Changes to a nanobody designed against an ImmA/IrrE family metallo-endopeptidase

The binder covered a largely helical surface of the ImmA/IrrE family metallo-endopeptidase from Weissella paramesenteroides. Acidic and basic side chains were interspersed along the helices, and adjoining loops contributed a tryptophan and an aspartate.

Target sequence: MKLPNEVNVSGINYRVSEVNQIEHDDANWGVTIYETHQIQIKKSLDKERKRQIFIHEVLHAVFFESGYKEHDEEMIDRISTTLAGTLKKQGNSLNYLV

Starting nanobody (VHH), 118 residues: QVQLVESGGGLVQPGGSLRLSCAASGFTFRFAYMNWYRQVPGQGLEWVTSISSDGGTSYADSVKGRFTVSRDNPKSTVSLQMNSLKPEDTGVYYCMAERSPSRRDRHWGQGTQVTVSS

The predicted pose of the binder on its target:
């Protein structure tokens, strides 16, 4: 399964792209750019890491679009990790939301 | 402080099996992205396999079908079952933890030697 090209966050469409380098910060595997509504994920990562980073970056966008301009990176990491695992295990239970 | 201690290496004949273990401490293991790498003589460091916090796995093509990675979050351990071993699998195997799956935060063990020889 490949990353989507975009994700809608509360009516705002974020463009999702795979990039060779996250700007000038080689320590980050992904970034959410609120000003231009972009999510960038490092291309060279294995599929499981890309899945977890995608959820991580989407959660950043969710917090920002919810009005939380500052959000703790460790909190986002832990919540997104738990959320990724939760969503992976779901059968039809989330069909209620779509 | 983060500590990773590998064990289970040794000498085996081609076609044999070994099970490596990595004991982790000094961080919240259940959130970590866990990896195995190997240093093959005459080659650089090679990624072997990864396992996410929720048990999702990825394998290098050279080991698919022969190696199985697993983790035991309550015990803070990750294991690598290696079957159908080949001389090309010879090397020092390193456990590597990233406490955050979203950024590079690499912590390495000291390695354990695996030698596959007739």
């Amino acid at each position: 399964m490949k990353l989507p090209n975009e994700v809608n966050v509360s009516g705002i469409n974020y463009r999702v792209s795979e990039v060779n380098q996250i700007e000038h910060d080689d320590a980050n595997w992904g970034v959410t750019i609120y000003e231009t509504h972009q999510i960038q994920i490092k291309k060279s990562l294995d599929k499981e890491r890309k899945r977890q980073i995608f959820i991580h970056e989407v959660l950043h966008a969710v917090f920002f679009e919810s009005g939380y301009k500052e959000h703790d990176e460790e909190m986002i990491d832990r919540i997104s990790t738990t959320l990724a695992g939760t969503l992976k295990k779901q059968g039809n239970s989330l069909n209620y939301l779509v | 402080q983060v500590q990773l201690v590998e064990s289970g290496g040794g000498l085996v004949q081609p076609g044999g099996s070994l099970r490596l273990s990595c004991a982790a401490s000094g961080f919240t293991f259940r959130f970590a992205y866990m990896n195995w790498y190997r240093q093959v003589p005459g080659q650089g460091l090679e990624w072997v396999t990864s396992i996410s916090s929720d048990g999702g796995t990825s394998y290098a093509d050279s080991v698919k079908g022969r190696f199985t990675v697993s983790r035991d979050n309550p015990k803070s351990t990750v294991s690598l079952q290696m079957n159908s071993l080949k001389p090309e699998d010879t090397g020092v195997y390193y456990c590597m933890a990233e406490r955050s799956p979203s950024r590079r935060d690499r912590h390495w063990g000291q390695g354990t030697q695996v030698t596959v020889s007739s």

All structures and outcomes were computed, and none was confirmed by experiment. A script chose the changes and applied them to the baseline, meaning the best design up to that point. Changed residues always belong to the binder, and numbering is sequential along each chain, following no antibody scheme.

Candidate 1. Phe31Ala, Gly55Ala and Pro101Lys altered CDR1, CDR2 and CDR3, respectively. Phe31 had rested against target Arg78 and Thr81, Gly55 had grazed target Lys88, and Pro101 had sat loosely among target residues including Arg49, Gln52 and Asp77. For binding, the combination was predicted to be strongly detrimental. No reliable complex emerged; either the missing ring or a lysine crowded between target side chains could have been responsible.

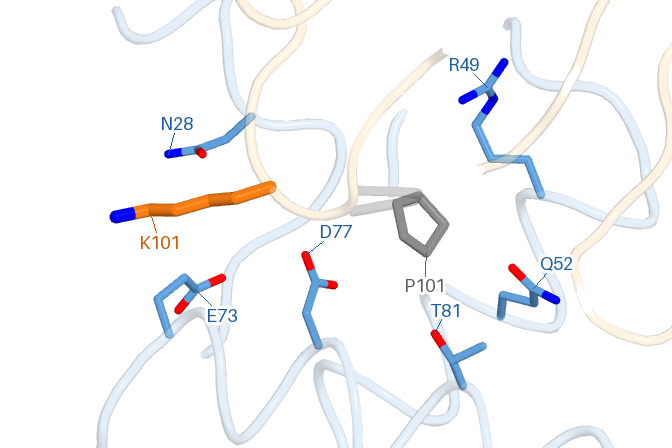
Pro101Lys is overlaid on the earlier pose near target Arg49, Gln52 and Asp77, with the old side chain gray, the new one orange and target residues blue. The close-ups each come from a single predicted structure, whose polar contacts are dashed; a bond that most other predictions lack is treated as absent in the text.

Candidate 2. Ser50Trp and Gly56Asn enlarged two CDR2 residues with only marginal contacts, the serine to target Asp46 and the glycine to target Glu48 and Lys88. Relative to the baseline, the pair sharply lowered predicted affinity. The binder could not be placed with confidence, suggesting that at least one site lacked room for a larger residue.

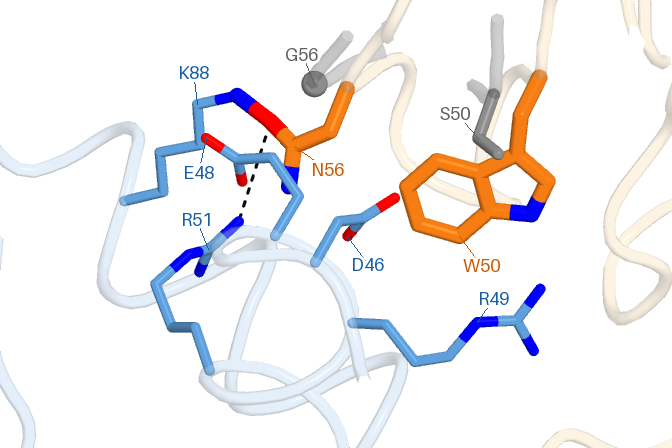
Ser50Trp and Gly56Asn are shown with target Asp46, Glu48 and Lys88.

Candidate 3. Tyr33Trp in CDR1 accompanied Ser100Gly in CDR3. Tyr33 had lain against target Glu48 and Arg49, hydrogen bonding to Asp46 and the Arg49 backbone, while Ser100 had hydrogen bonded to target Asp77. The computed binding call was a large loss. No dependable pose remained, possibly because both changes removed hydroxyl groups that helped locate the binder.

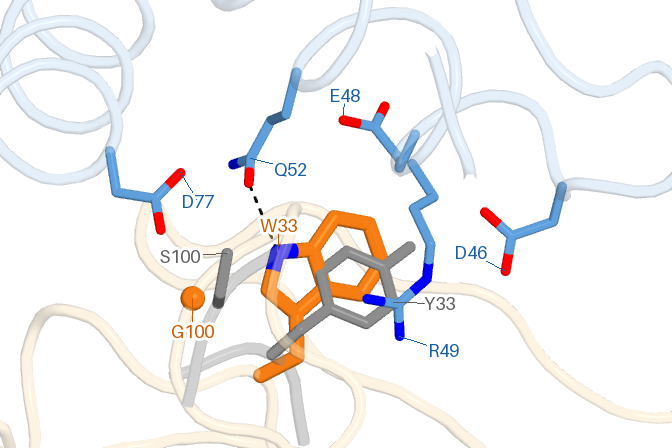
Tyr33Trp and Ser100Gly appear beside target Asp46, Arg49 and Asp77.

Candidate 4. Glu98Asp shortened a CDR3 side chain that had formed a salt bridge with target Arg49. The model expected binding to rise, and this candidate became the baseline. Asp98 kept the salt bridge and also packed against the arginine. Holding the same charge on a side chain one methylene shorter probably allowed a snugger, less flexible pairing.

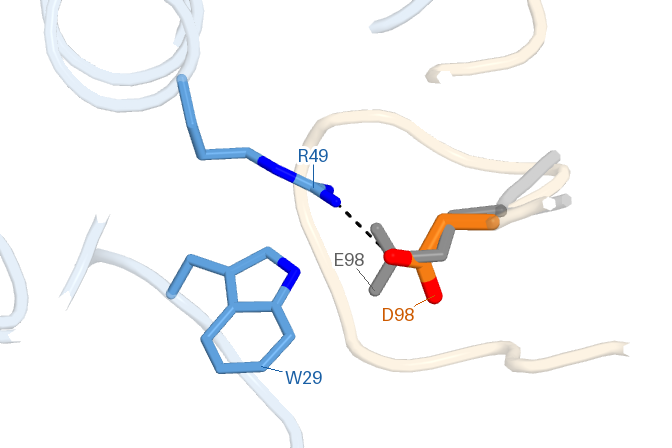
Glu98Asp is shown with target Trp29 and Arg49.

Candidate 5. Arg30Tyr replaced a CDR1 residue that had brushed target Thr81 and Thr82, and Ser53Gly replaced a CDR2 residue hydrogen bonded to target Gln52. The variant was predicted to be affinity-enhancing, and both changes were carried forward. Tyr30 only skimmed Thr81 and Gly53 made no consistent contact, but binder Ser52 gained hydrogen bonds to target Glu48 and Gln52, plus packing on Glu48. Glycine may have let CDR2 settle closer, although neither change was tested alone.

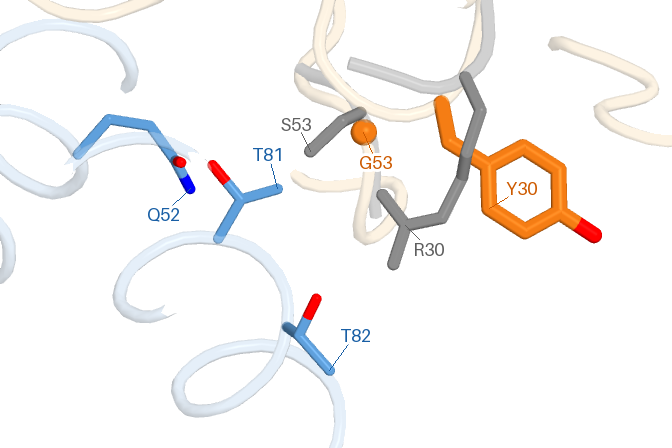
Arg30Tyr and Ser53Gly are drawn with target Gln52, Thr81 and Thr82.

Candidate 6. Tyr30Asp, Gly55Arg and Ser58Pro were introduced together. Tyr30 and Gly55 had lightly touched target Thr81 and Lys88, respectively, whereas Ser58 in CDR2 had packed against and hydrogen bonded to target Asp46. For modelled binding, the set was very harmful. It gave no trustworthy complex; loss of the serine hydroxyl, a backbone constrained by proline and repulsion between Arg55 and Lys88 were all plausible causes.

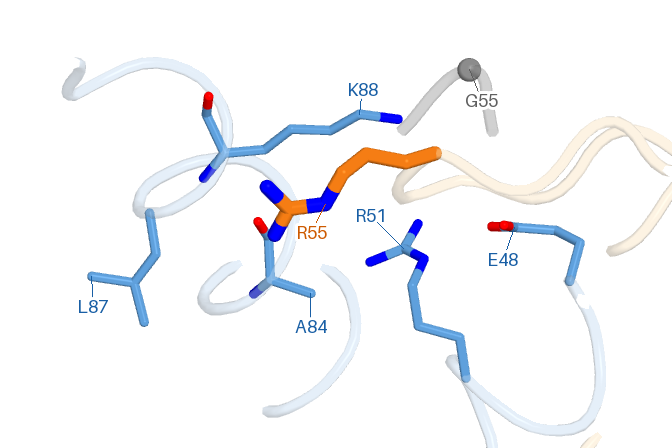
Gly55Arg is overlaid on the earlier pose near target Glu48, Arg51 and Lys88.

Candidate 7. Ser52Glu changed the CDR2 serine that packed against and hydrogen bonded to target Glu48 and Gln52. It was predicted to be highly detrimental to binding. The binder's position became uncertain, probably because a longer, negatively charged side chain fitted poorly into a close contact with the acidic Glu48.

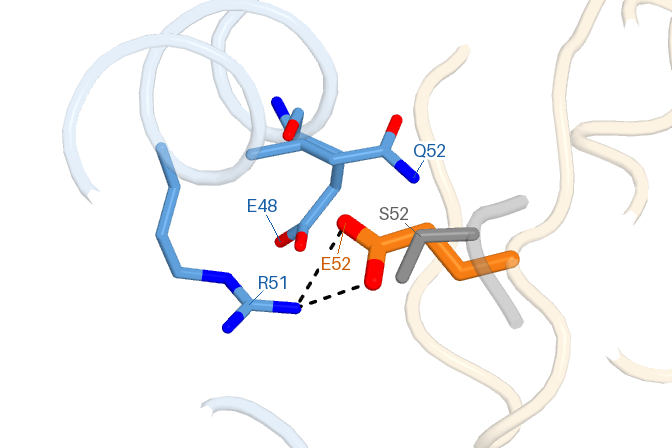
Ser52Glu appears with target Glu48, Arg51 and Gln52.

Candidate 8. Tyr33Trp was made alone. The tyrosine had packed against target Asp46, Glu48 and Arg49, with hydrogen bonds to Asp46 and the Arg49 backbone. Against the baseline, the change greatly lowered predicted affinity, and no reliable pose was found. An aromatic ring was apparently insufficient here: tryptophan is bulkier and lacks the hydroxyl that lets tyrosine pair with a carboxylate.

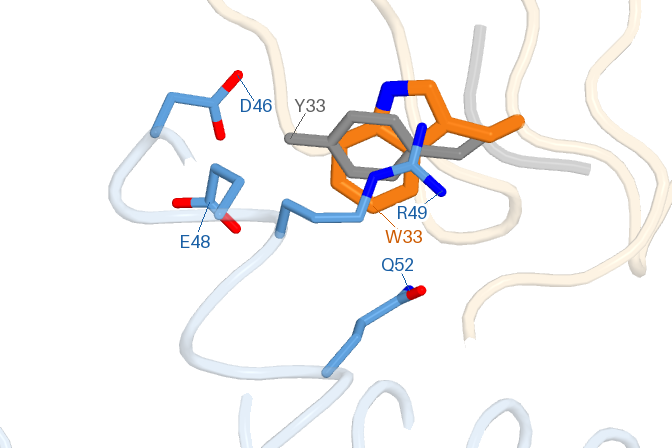
Tyr33Trp is shown among target Asp46, Glu48, Arg49 and Gln52.

Candidate 9. Asp54Pro and Gly56Asp moved a negative charge along CDR2. Asp54 had formed salt bridges with target Arg51 and Lys88 despite lying near Glu48, and Gly56 had grazed those same residues. The computed binding call was a large loss. Pro54 rested on target Thr81 and Gly85, while Asp56 bridged to Lys88 but pressed against the like-charged Glu48. Binder Tyr33 and Ser52 lost their Glu48 contacts, so the relocated charge seemed a poor substitute for the original network.

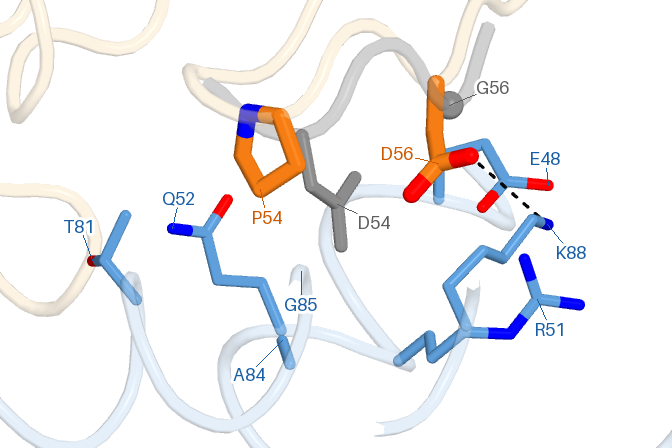
Asp54Pro and Gly56Asp are drawn with target Glu48, Arg51, Gly85 and Lys88.

Candidate 10. Ser58Asp was paired with Arg104Gln in CDR3. Ser58 had hydrogen bonded to target Asp46; Arg104 had leaned on target Trp29 and shared a backbone hydrogen bond with Ala27. The model expected binding to hold, and the baseline was retained. Gln104 preserved both contacts, which evidently needed no positive charge. Asp58 lay close to the like-charged Asp46, a cost perhaps offset by its new packing on target Lys47 and hydrogen bond to that residue's backbone.

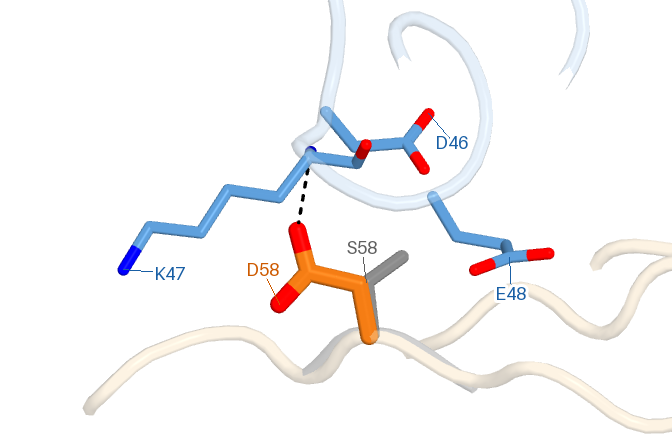
Ser58Asp appears beside target Asp46, Lys47 and Glu48.

Candidate 11. Gly56Glu, Ser58Asn and Asp98Thr altered, respectively, a glancing contact near target Glu48, the hydrogen bond to target Asp46 and the salt bridge with target Arg49. The variant was predicted to be strongly affinity-lowering. No confident arrangement emerged. Threonine cannot form a salt bridge, and glutamate may have been repelled by Glu48, but these effects could not be separated.

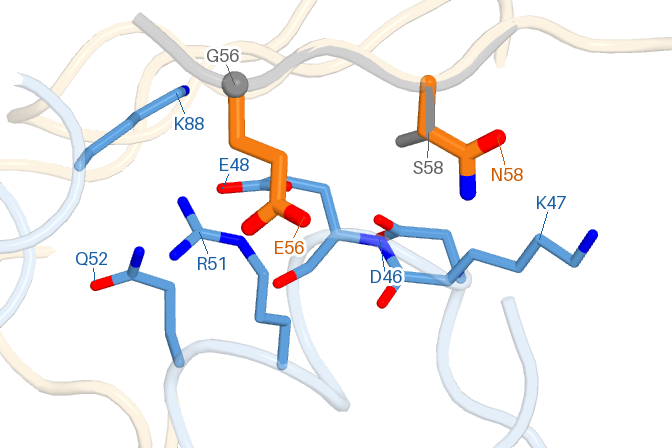
Ser58Asn and Gly56Glu are overlaid on the earlier pose near target Asp46, Glu48 and Lys88.

Candidate 12. Ser102Arg, Arg103Glu and Arg104His rewrote a stretch of CDR3. Ser102 and Arg104 had paired backbone to backbone with target Trp29 and Ala27, Ser102 had also hydrogen bonded to target Asp77, and Arg103 had engaged target Asp25, Ala27 and Asn28. For modelled binding, the set was very harmful. Arg102 formed salt bridges with target Glu57 and Glu73, but Glu103 had no steady partner and His104 merely packed on Ala27. The backbone pairing and the hydrogen bonds of binder Ser52 disappeared, probably outweighing the new charge pairs.

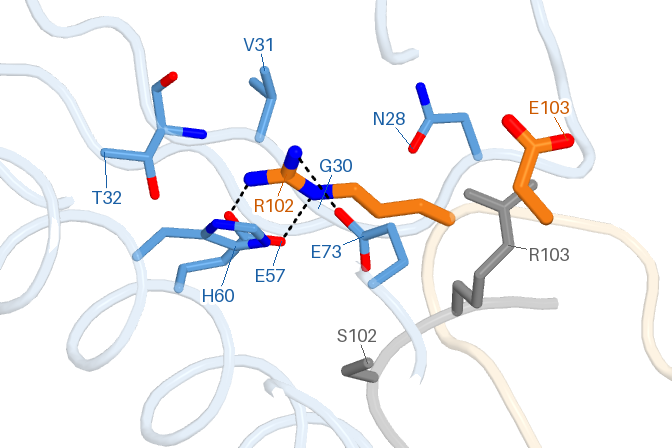
Ser102Arg and Arg103Glu are shown near target Glu57, His60 and Glu73, with the old binder laid onto the new pose.

Candidate 13. Gly55Asp added an acidic side chain where CDR2 had only grazed target Lys88. For binding, it was predicted to be neutral, and it was not carried forward. Asp55 formed no salt bridge with the lysine, suggesting a peripheral position. Binder Asp54 and Pro101 gained contacts with target Gln52, to no evident benefit.

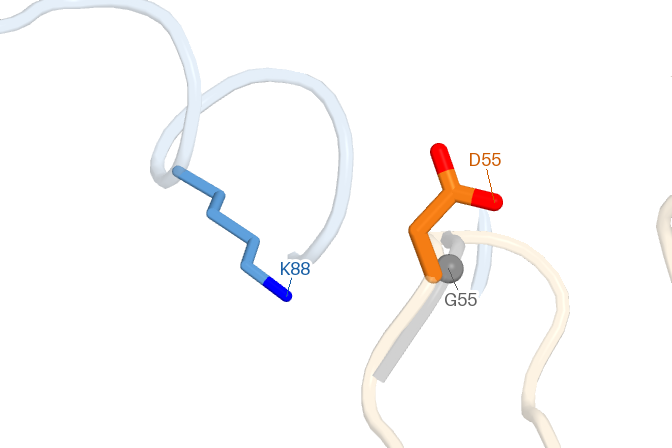
Gly55Asp is drawn beside target Lys88.

Candidate 14. Gly56Lys placed a long, basic side chain where glycine had skirted target Glu48, Arg51 and Lys88. Predicted affinity fell far below the baseline, and the binder could not be reliably positioned. Repulsion by the basic residues was possible, but candidates carrying asparagine, aspartate or glutamate here had also fared badly, albeit with other changes. A need for glycine's small size or backbone flexibility would fit them all.

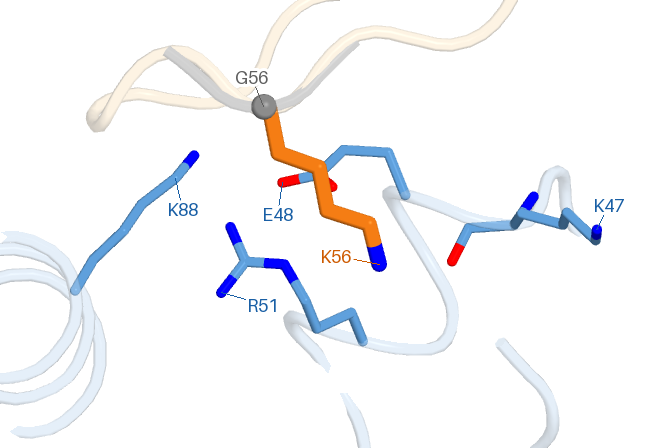
Gly56Lys is overlaid on the earlier pose near target Glu48, Arg51 and Lys88.

Candidate 15. Tyr33Trp was combined with Asp98Glu and Pro101Ala. Tyr33 had engaged target Asp46, Glu48 and Arg49, Asp98 had contacted target Trp29 and bridged to Arg49, and Pro101 had rested on target Asp77. The model expected binding to fall steeply and gave no dependable complex. Tyr33Trp had done as much alone, and Asp98Glu reversed an earlier gain, so little could be inferred about Pro101Ala.

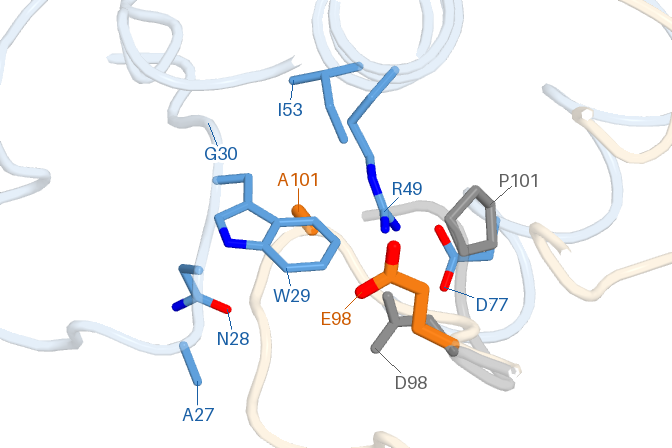
Pro101Ala and Asp98Glu are overlaid on the earlier pose near target Trp29, Arg49 and Asp77.

Candidate 16. Phe31Ala, Asp54Glu and Ser100Ile changed the ring lying on target Arg78 and Thr81, the acid bridging target Arg51 and Lys88, and the serine bonded to target Asp77. The variant was computed to be strongly affinity-lowering, with no reliable pose. Lost packing, an overlong acid or a hydrophobic group facing Asp77 could each have contributed.

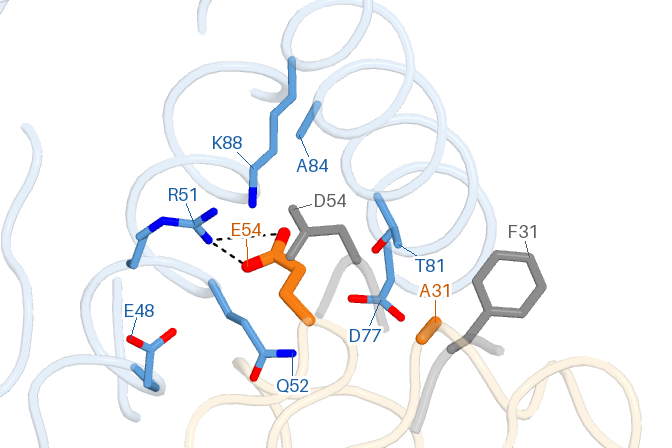
Asp54Glu and Phe31Ala appear with target Arg51, Thr81 and Lys88.

Candidate 17. Phe31Gln alone replaced the CDR1 ring that had lain against target Arg78 and Thr81. The computed binding call was a large loss, and the complex could not be modelled confidently. A flexible, polar amide probably could not reproduce the broad, flat surface that phenylalanine offered this helix.

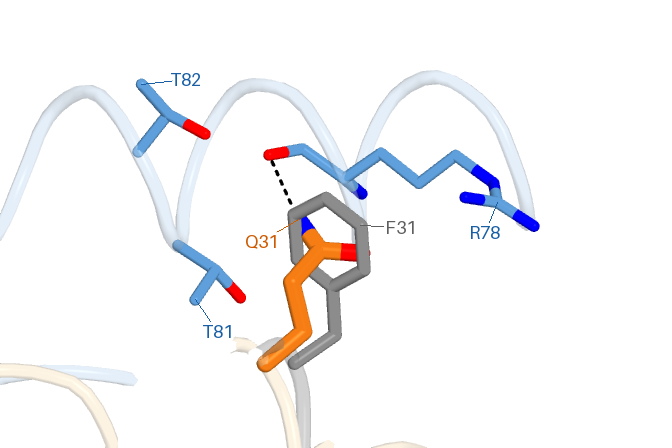
Phe31Gln is shown with target Arg78, Thr81 and Thr82.

Candidate 18. Tyr30Phe and Phe31Tyr exchanged the neighbouring CDR1 aromatics, alongside Gly55Ala. Tyr30 had skimmed target Thr81, Phe31 had covered target Arg78 and Thr81, and Gly55 had grazed target Lys88. For predicted binding, the set was beneficial, and all three changes were kept. Phe30 packed against Arg78, Tyr31 extended its ring's contacts to target Asp77, and Ala55 remained marginal. Binder Thr28 and Asp54 gained hydrogen bonds to target Arg78 and Gln52, respectively, although binder Arg103 lost its salt bridge with target Asp25. Fuller coverage of the helix was a plausible explanation, but no single change could be credited.

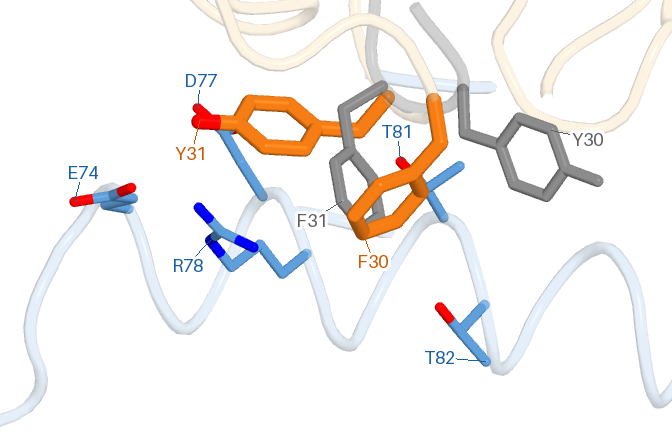
Phe31Tyr and Tyr30Phe are drawn with target Asp77, Arg78 and Thr81.

Candidate 18 was the best design overall, with a confidently modelled interface and far better predicted binding than the starting nanobody. It differed from the start by Arg30Phe, Phe31Tyr, Ser53Gly, Gly55Ala and Glu98Asp.

Final sequence: QVQLVESGGGLVQPGGSLRLSCAASGFTFFYAYMNWYRQVPGQGLEWVTSISGDAGTSYADSVKGRFTVSRDNPKSTVSLQMNSLKPEDTGVYYCMADRSPSRRDRHWGQGTQVTVSS

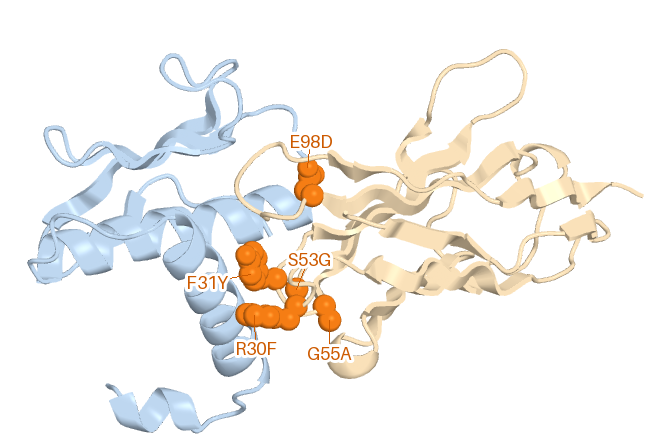
The whole final complex is shown with the target pale blue, the binder pale orange and side chains that differ from the start as orange spheres.

Against this target, the predictions favored an aromatic ring at binder position 31, lying on target Arg78 and Thr81, and tyrosine at position 33, hydrogen bonded to target Asp46. They also favored a small hydroxyl side chain at position 52, beside target Glu48 and Gln52, glycine at position 56, and a short acid at position 98, facing target Arg49. With less certainty, because the evidence came from combined changes, they supported an aromatic at position 30, glycine at 53, aspartate at 54 for target Arg51 and Lys88, and serines at 100 and 102 for target Asp77, with the CDR3 backbone paired to target Ala27 and Trp29. Binder positions 55, 58 and 104 tolerated some substitution. The predictions argued against removing the ring at 31, enlarging the ring at 33, putting a long acid at 52, adding a side chain at 56, or trading established hydrogen bonds for new salt bridges.